User: The target is a DUF5615 domain-containing protein from Bacteroidota.

Target sequence: MKILLDENLPVKLKFNLTEFDTYTVRDMSWNSYKNGALLKAAVENEFICFITSDKNIQFQHKLSELNLSFIILNIKLLKWEYIEPLVEKLKETIKTAEIGKIYSIHN

Starting nanobody, numbered sequentially along the chain: QVQLQESGGGLVQAGGSLRLSCAASGSISNINNMGWYRQAPGKEREFVATIYRDGDTGYADSVKGRFTISRDNAKNTVYLQMNSLKPEDTAVYYCAVIAGNPSNPGLVKAYWGQGTQVTVSS

Reply: Every structure and outcome here comes from computed models of the interface, with nothing measured.

User: The first candidate is A110R, in the nanobody's CDR3. The alanine rests against target Y23 and hydrogen-bonds to it through the backbone. What happens?

Reply: It ranks far better and becomes the template. R110 keeps the Y23 contacts, adding a salt bridge to target D21 and a hydrogen bond to the T22 backbone. Reaching these groups with a long, positive side chain probably outweighs both the like charge of nearby target K14 and the loss of a hydrogen bond between binder N33 and target D27.

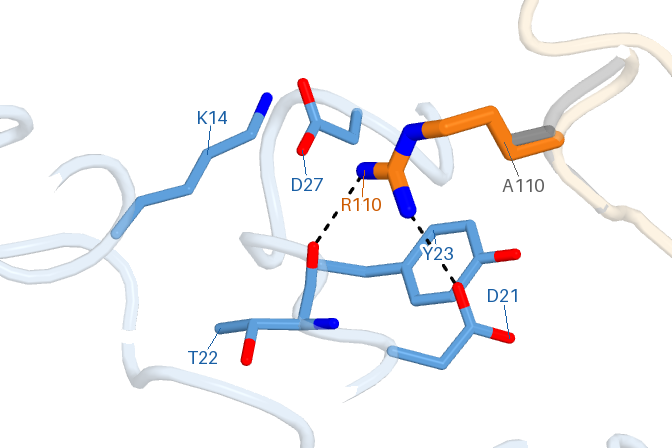
A110R beside target K14, D21, T22, Y23 and D27, with the old side chain gray, the new one orange and target residues blue. Only one of the repeated predictions is pictured each time, with dashes for its possible hydrogen bonds; the description keeps to bonds found in a majority of the models.

User: What about G106F/V108I, also in CDR3? Both original residues make backbone hydrogen bonds to target N45, and V108 also bonds to K2 and lies against M28.

Reply: The pair ranks better, and both replacements join the template. The new residues have the same partners as the old, so the contacts don't explain the gain. Isoleucine may fit more snugly against the nonpolar M28, but neither replacement can be credited alone.

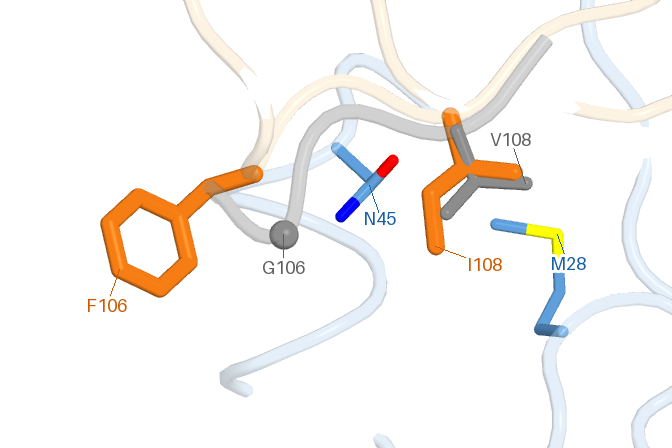
V108I and G106F with target M28 and N45.

User: Next is F106A/R110V. F106 holds target N45 through its backbone, while R110 engages D21, T22 and Y23.

Reply: This ranks far worse, with no reliable binding pose predicted. Valine cannot form a salt bridge to D21, which is a plausible cause, although the simultaneous loss of the ring at 106 clouds the picture.

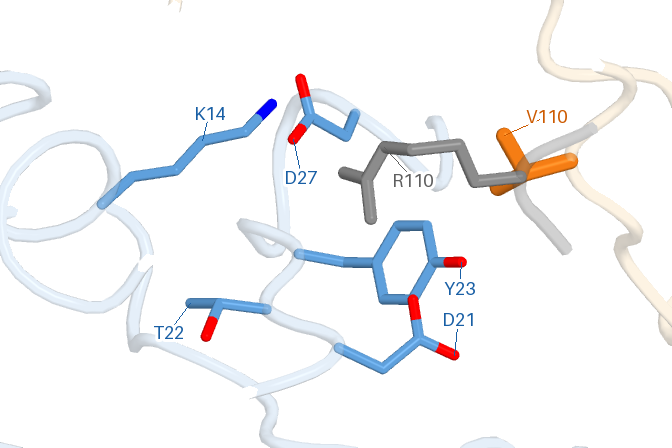
R110V with target K14, D21, T22, Y23 and D27.

User: And N32F/F106L? N32, in CDR1, hydrogen-bonds to target S29 and the D27 backbone, and F106 has its backbone link to N45.

Reply: The candidate ranks far worse, and the prediction cannot place it on the target with confidence. Leucine can still offer a backbone bond, whereas phenylalanine lacks asparagine's polar amide. That makes position 32 the likelier source of trouble, though the two aren't separated here.

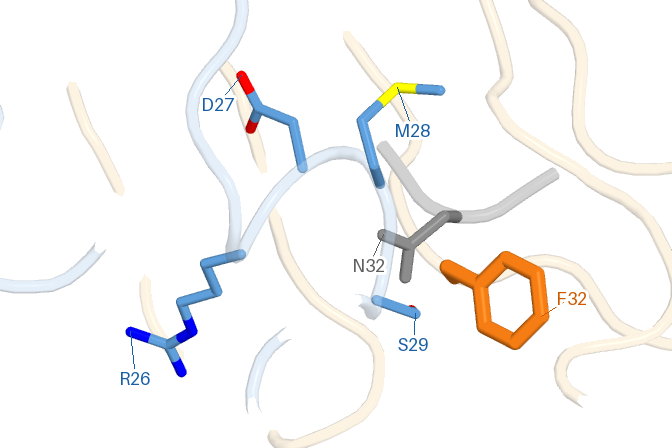
N32F near target R26, D27, M28 and S29.

User: Suppose N32Y is made alone, replacing that same asparagine bonded to target D27 and S29.

Reply: It also ranks far worse. Y32 leans against S29, and both hydrogen bonds are gone. This stretch of the target seems to suit a small polar side chain that can reach its backbone, something a bulky ring does poorly even with a hydroxyl at its tip.

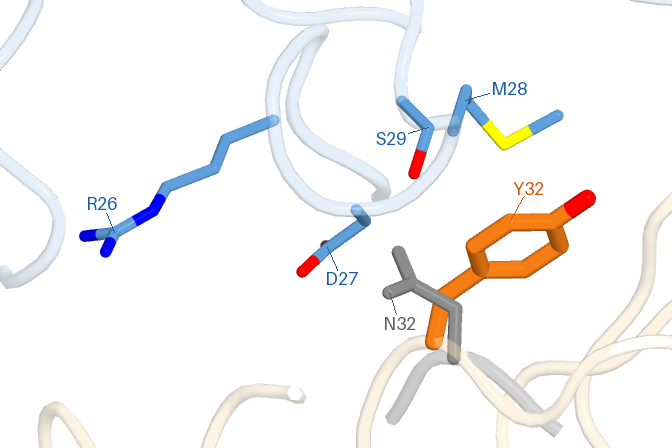
N32Y near target R26, D27, M28 and S29.

User: How does Y52D/R110V fare? Y52, in CDR2, sits against target R26 and hydrogen-bonds to D27. R110 supplies the salt bridge to D21.

Reply: Far worse is how it ranks, and no dependable pose emerges. Aspartate might pair with R26, but it gives up the ring and brings negative charge toward D27. Since R110V also appeared in an earlier poor candidate, the effect of Y52D itself remains unknown.

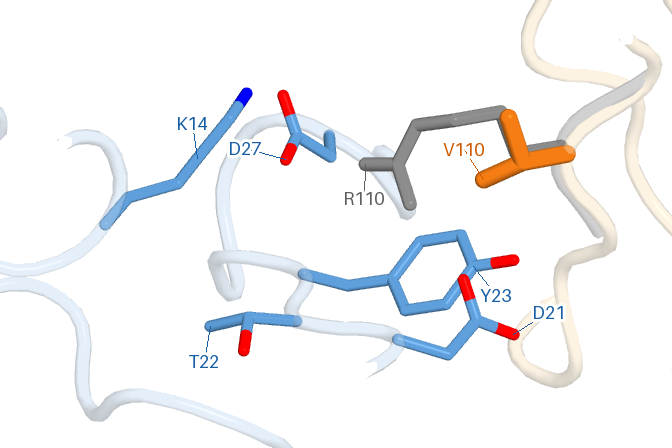
R110V, laid onto the earlier design's pose, with target K14, D21, T22, Y23 and D27.

User: Now I98K/R110I, both in CDR3. I98 nestles against target Y23 and D27, and R110 also touches Y23 while pairing with D21.

Reply: The result ranks far worse, leaving the binder's placement uncertain. A lysine near D27 sounds attractive, but it may cover Y23 less well than a branched hydrocarbon does. Isoleucine at 110, meanwhile, has no charge to offer D21. Either replacement could be responsible.

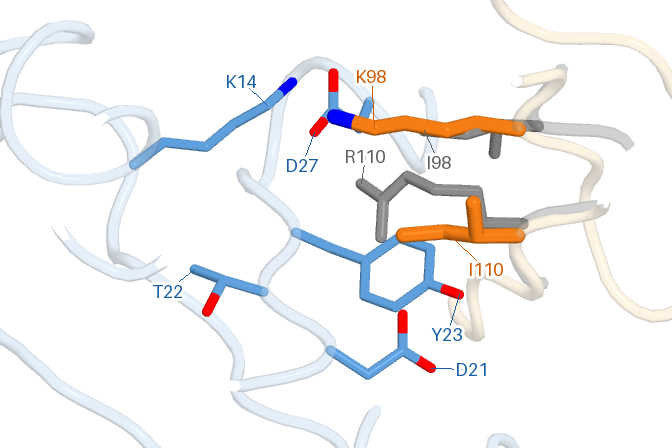
R110I and I98K, laid onto the earlier design's pose, with target K14, D21, T22, Y23 and D27.

User: What does G58I/L107Y do? G58, in CDR2, has no consistent contact with the target. L107, in CDR3, lies against target N45 and E46.

Reply: This one ranks better, so the template now carries both replacements. I58 meets target V11 and F15, a nonpolar patch suited to isoleucine. Y107 preserves the leucine's packing and adds a hydrogen bond to E46. Binder N33 also regains its bond to target D27. Both new side chains plausibly help, in unknown shares.

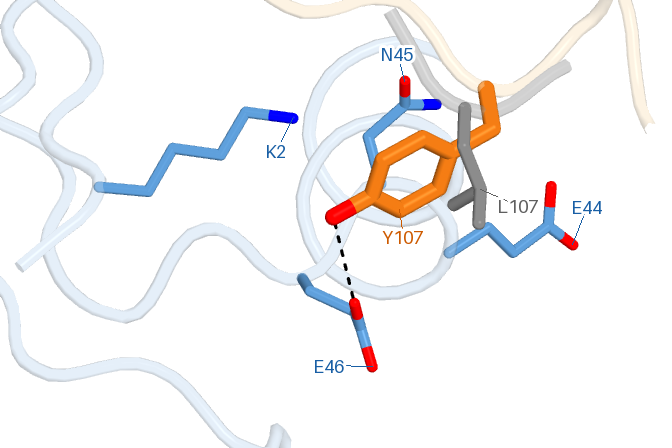
L107Y with target K2, E44, N45 and E46.

User: Take R110F alone. The arginine pairs with target D21, bonds to the T22 backbone and contacts Y23, with K14 close by.

Reply: It ranks worse. F110 lies against D21 and Y23 and keeps the backbone bond to Y23, but the salt bridge and the T22 bond disappear. In the binder's framework, Y37 and R45 pick up contacts with target T18. Apparently neither these nor the ring make up for arginine's polar interactions.

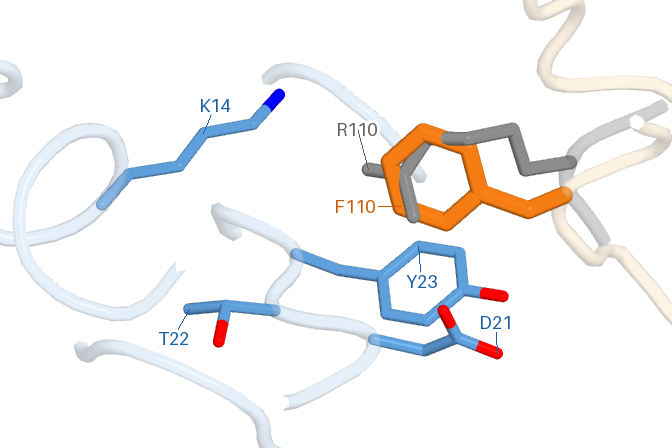
R110F with target K14, D21, T22 and Y23.

User: What about F106G/K109R in CDR3? F106 bonds to target N45 through its backbone, and K109 only grazes Y23.

Reply: The ranking is about the same, and the template stays. G106 makes the same backbone bond, R109 still only brushes Y23, and binder N32 gains a hydrogen bond to target S29. The ring at 106 therefore looks dispensable. That hints that V108I drove the earlier gain with G106F, without establishing it.

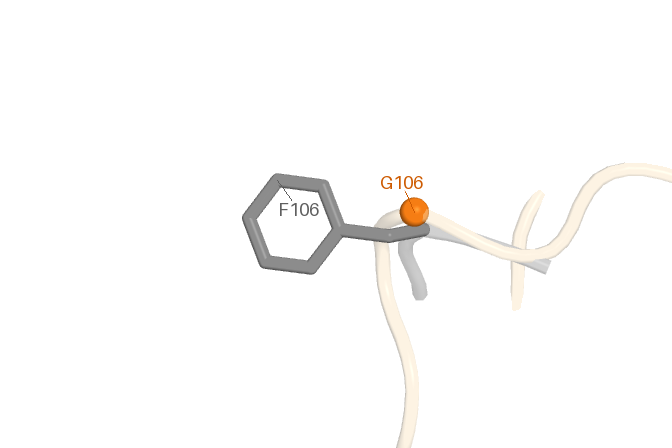
Close-up of F106G, with no target residue near enough to be drawn.

User: And N30R/K109R? N30, in CDR1, makes no lasting target contact, while K109 has just that light touch on target Y23.

Reply: This candidate ranks roughly level with the template and isn't carried forward. R30 finds no steady partner, R109 stays at the edge of Y23, and binder R45 loses its backbone bond to target T18. Arginine seems to add little where it has no acidic residue to pair with.

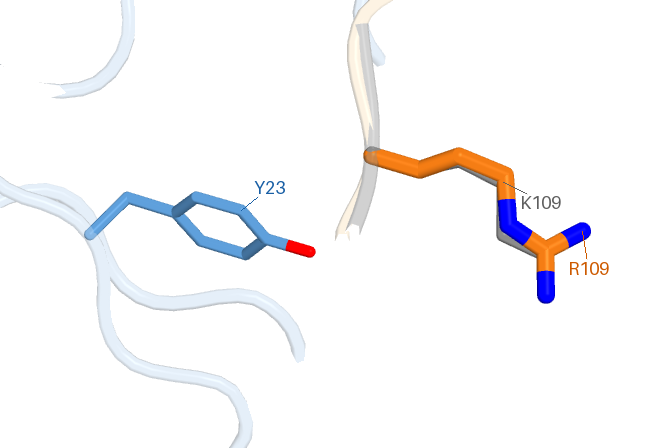
K109R beside target Y23.

User: Consider I98R/I108S. I98 contacts target Y23 and D27, and I108 covers M28 while its backbone bonds to K2 and N45.

Reply: The combination ranks far worse and yields no trustworthy pose. Both replacements trade a hydrophobic side chain for a polar one. Serine probably leaves M28 poorly covered, and arginine may fit badly beside Y23, but their effects can't be told apart.

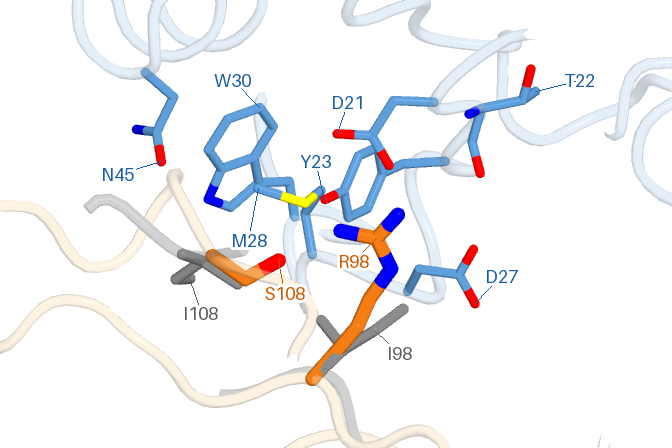
I108S and I98R, laid onto the earlier design's pose, with target D21, T22, Y23, D27, M28, W30 and N45.

User: How about Y107T/R110A? Y107 rests on target N45 and E46 and hydrogen-bonds to the latter. R110 reaches D21, T22 and Y23.

Reply: That ranks far worse. T107 scarcely reaches N45, and A110 retains only the Y23 contacts. The candidate undoes the beneficial A110R and also gives up E46, so the shorter side chains probably cost something at both sites.

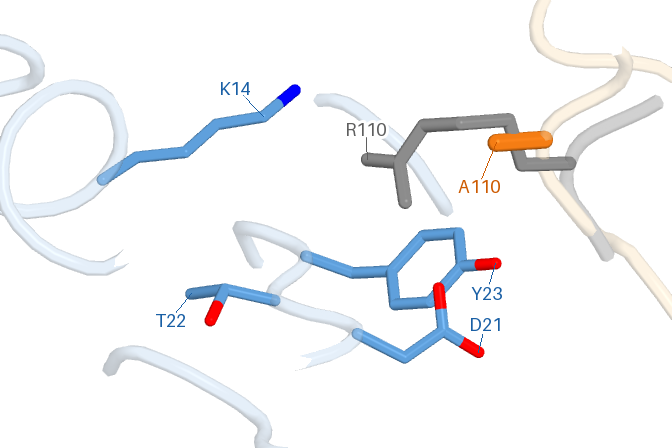
R110A with target K14, D21, T22 and Y23.

User: What follows from I98Y/Y107D? I98 sits against target Y23 and D27, and Y107 against N45 and E46.

Reply: The pair ranks far worse. Y98 keeps the packing and adds a hydrogen bond to target K14, while binder N32 gains bonds to target S29 and the R26 backbone. However, D107 hardly touches N45, and backbone bonds vanish from binder R45, F106 and I108 to target T18, N45 and K2, respectively. A short acid near E46 may unsettle the loop, though Y98 could contribute too.

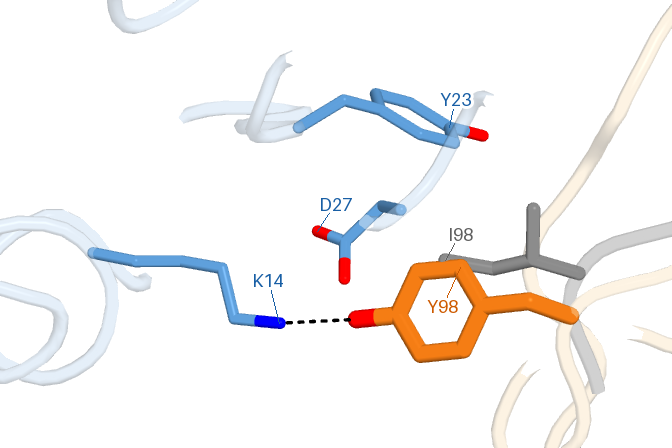
I98Y with target K14, Y23 and D27.

User: Try Y107E by itself, replacing the tyrosine that lies along target N45 and bonds to E46.

Reply: It ranks far worse than the template. E107 makes only a glancing contact with N45 and none with E46. Elsewhere, binder N32 gains a bond to target S29, and binder D56 stops packing against target R26. Lost ring contact and repulsion from E46 are the likely reasons, which would fit the aspartate candidate as well.

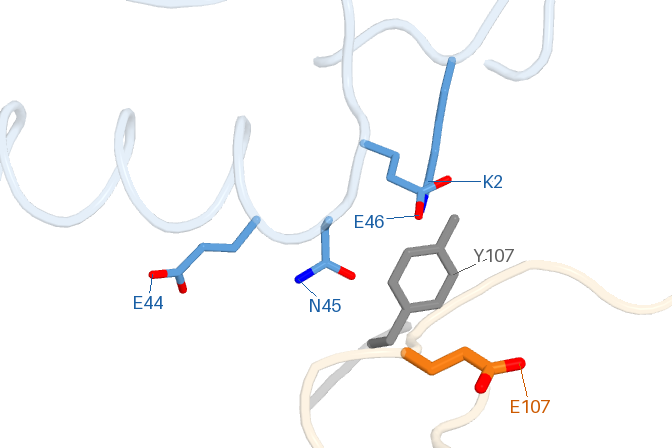
Y107E with target K2, E44, N45 and E46.

User: And N32V/Y107L? In this template, N32 hydrogen-bonds to the backbone of target D27 and M28, while Y107 contacts N45 and bonds to E46.

Reply: This ranks worse. V32 touches D27 and L107 still lies against N45 and E46, but neither side chain can hydrogen-bond. The packing that remains may explain why the drop is milder than with tyrosine at 32 or glutamate at 107. How the loss divides between the two is unclear.

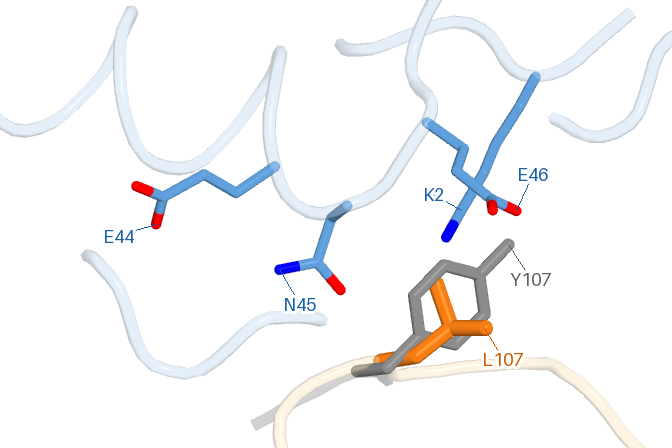
Y107L with target K2, E44, N45 and E46.

User: Which design is best overall, and what does this target want from a binder?

Reply: The best carries G58I/G106F/L107Y/V108I/A110R. It ranks far better than the start, and its interface is predicted with confidence.

Final sequence: QVQLQESGGGLVQAGGSLRLSCAASGSISNINNMGWYRQAPGKEREFVATIYRDGDTIYADSVKGRFTISRDNAKNTVYLQMNSLKPEDTAVYYCAVIAGNPSNPFYIKRYWGQGTQVTVSS

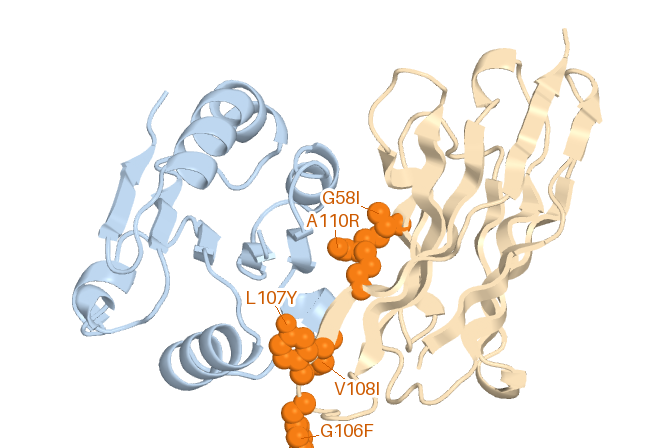
The whole final complex, with the target pale blue, the binder pale orange and side chains that differ from the start as orange spheres.

In CDR3, the predictions favor arginine at 110 to reach target D21, T22 and Y23, and a large uncharged residue at 107, preferably tyrosine, against N45 and E46. With less direct evidence, they favor hydrophobic side chains at 98, against Y23, and at 108, against M28. Position 106 appears to contribute through its backbone, and 30 and 109 seem tolerant.

In CDR1, asparagine at 32 is favored for bonding to the target backbone around D27, with N33 alongside. Binder I58 and F47 cover the target's nonpolar V11 and F15 patch. Binder Y52, D54 and D56 surround target R26, and binder D61 pairs with target K12, though none of these is tested alone.

The predictions disfavor acids at 107, aromatic rings at 32 and nonpolar replacements for R110. Positive charge at 98 and serine at 108 also warrant caution, although they appear only alongside another replacement.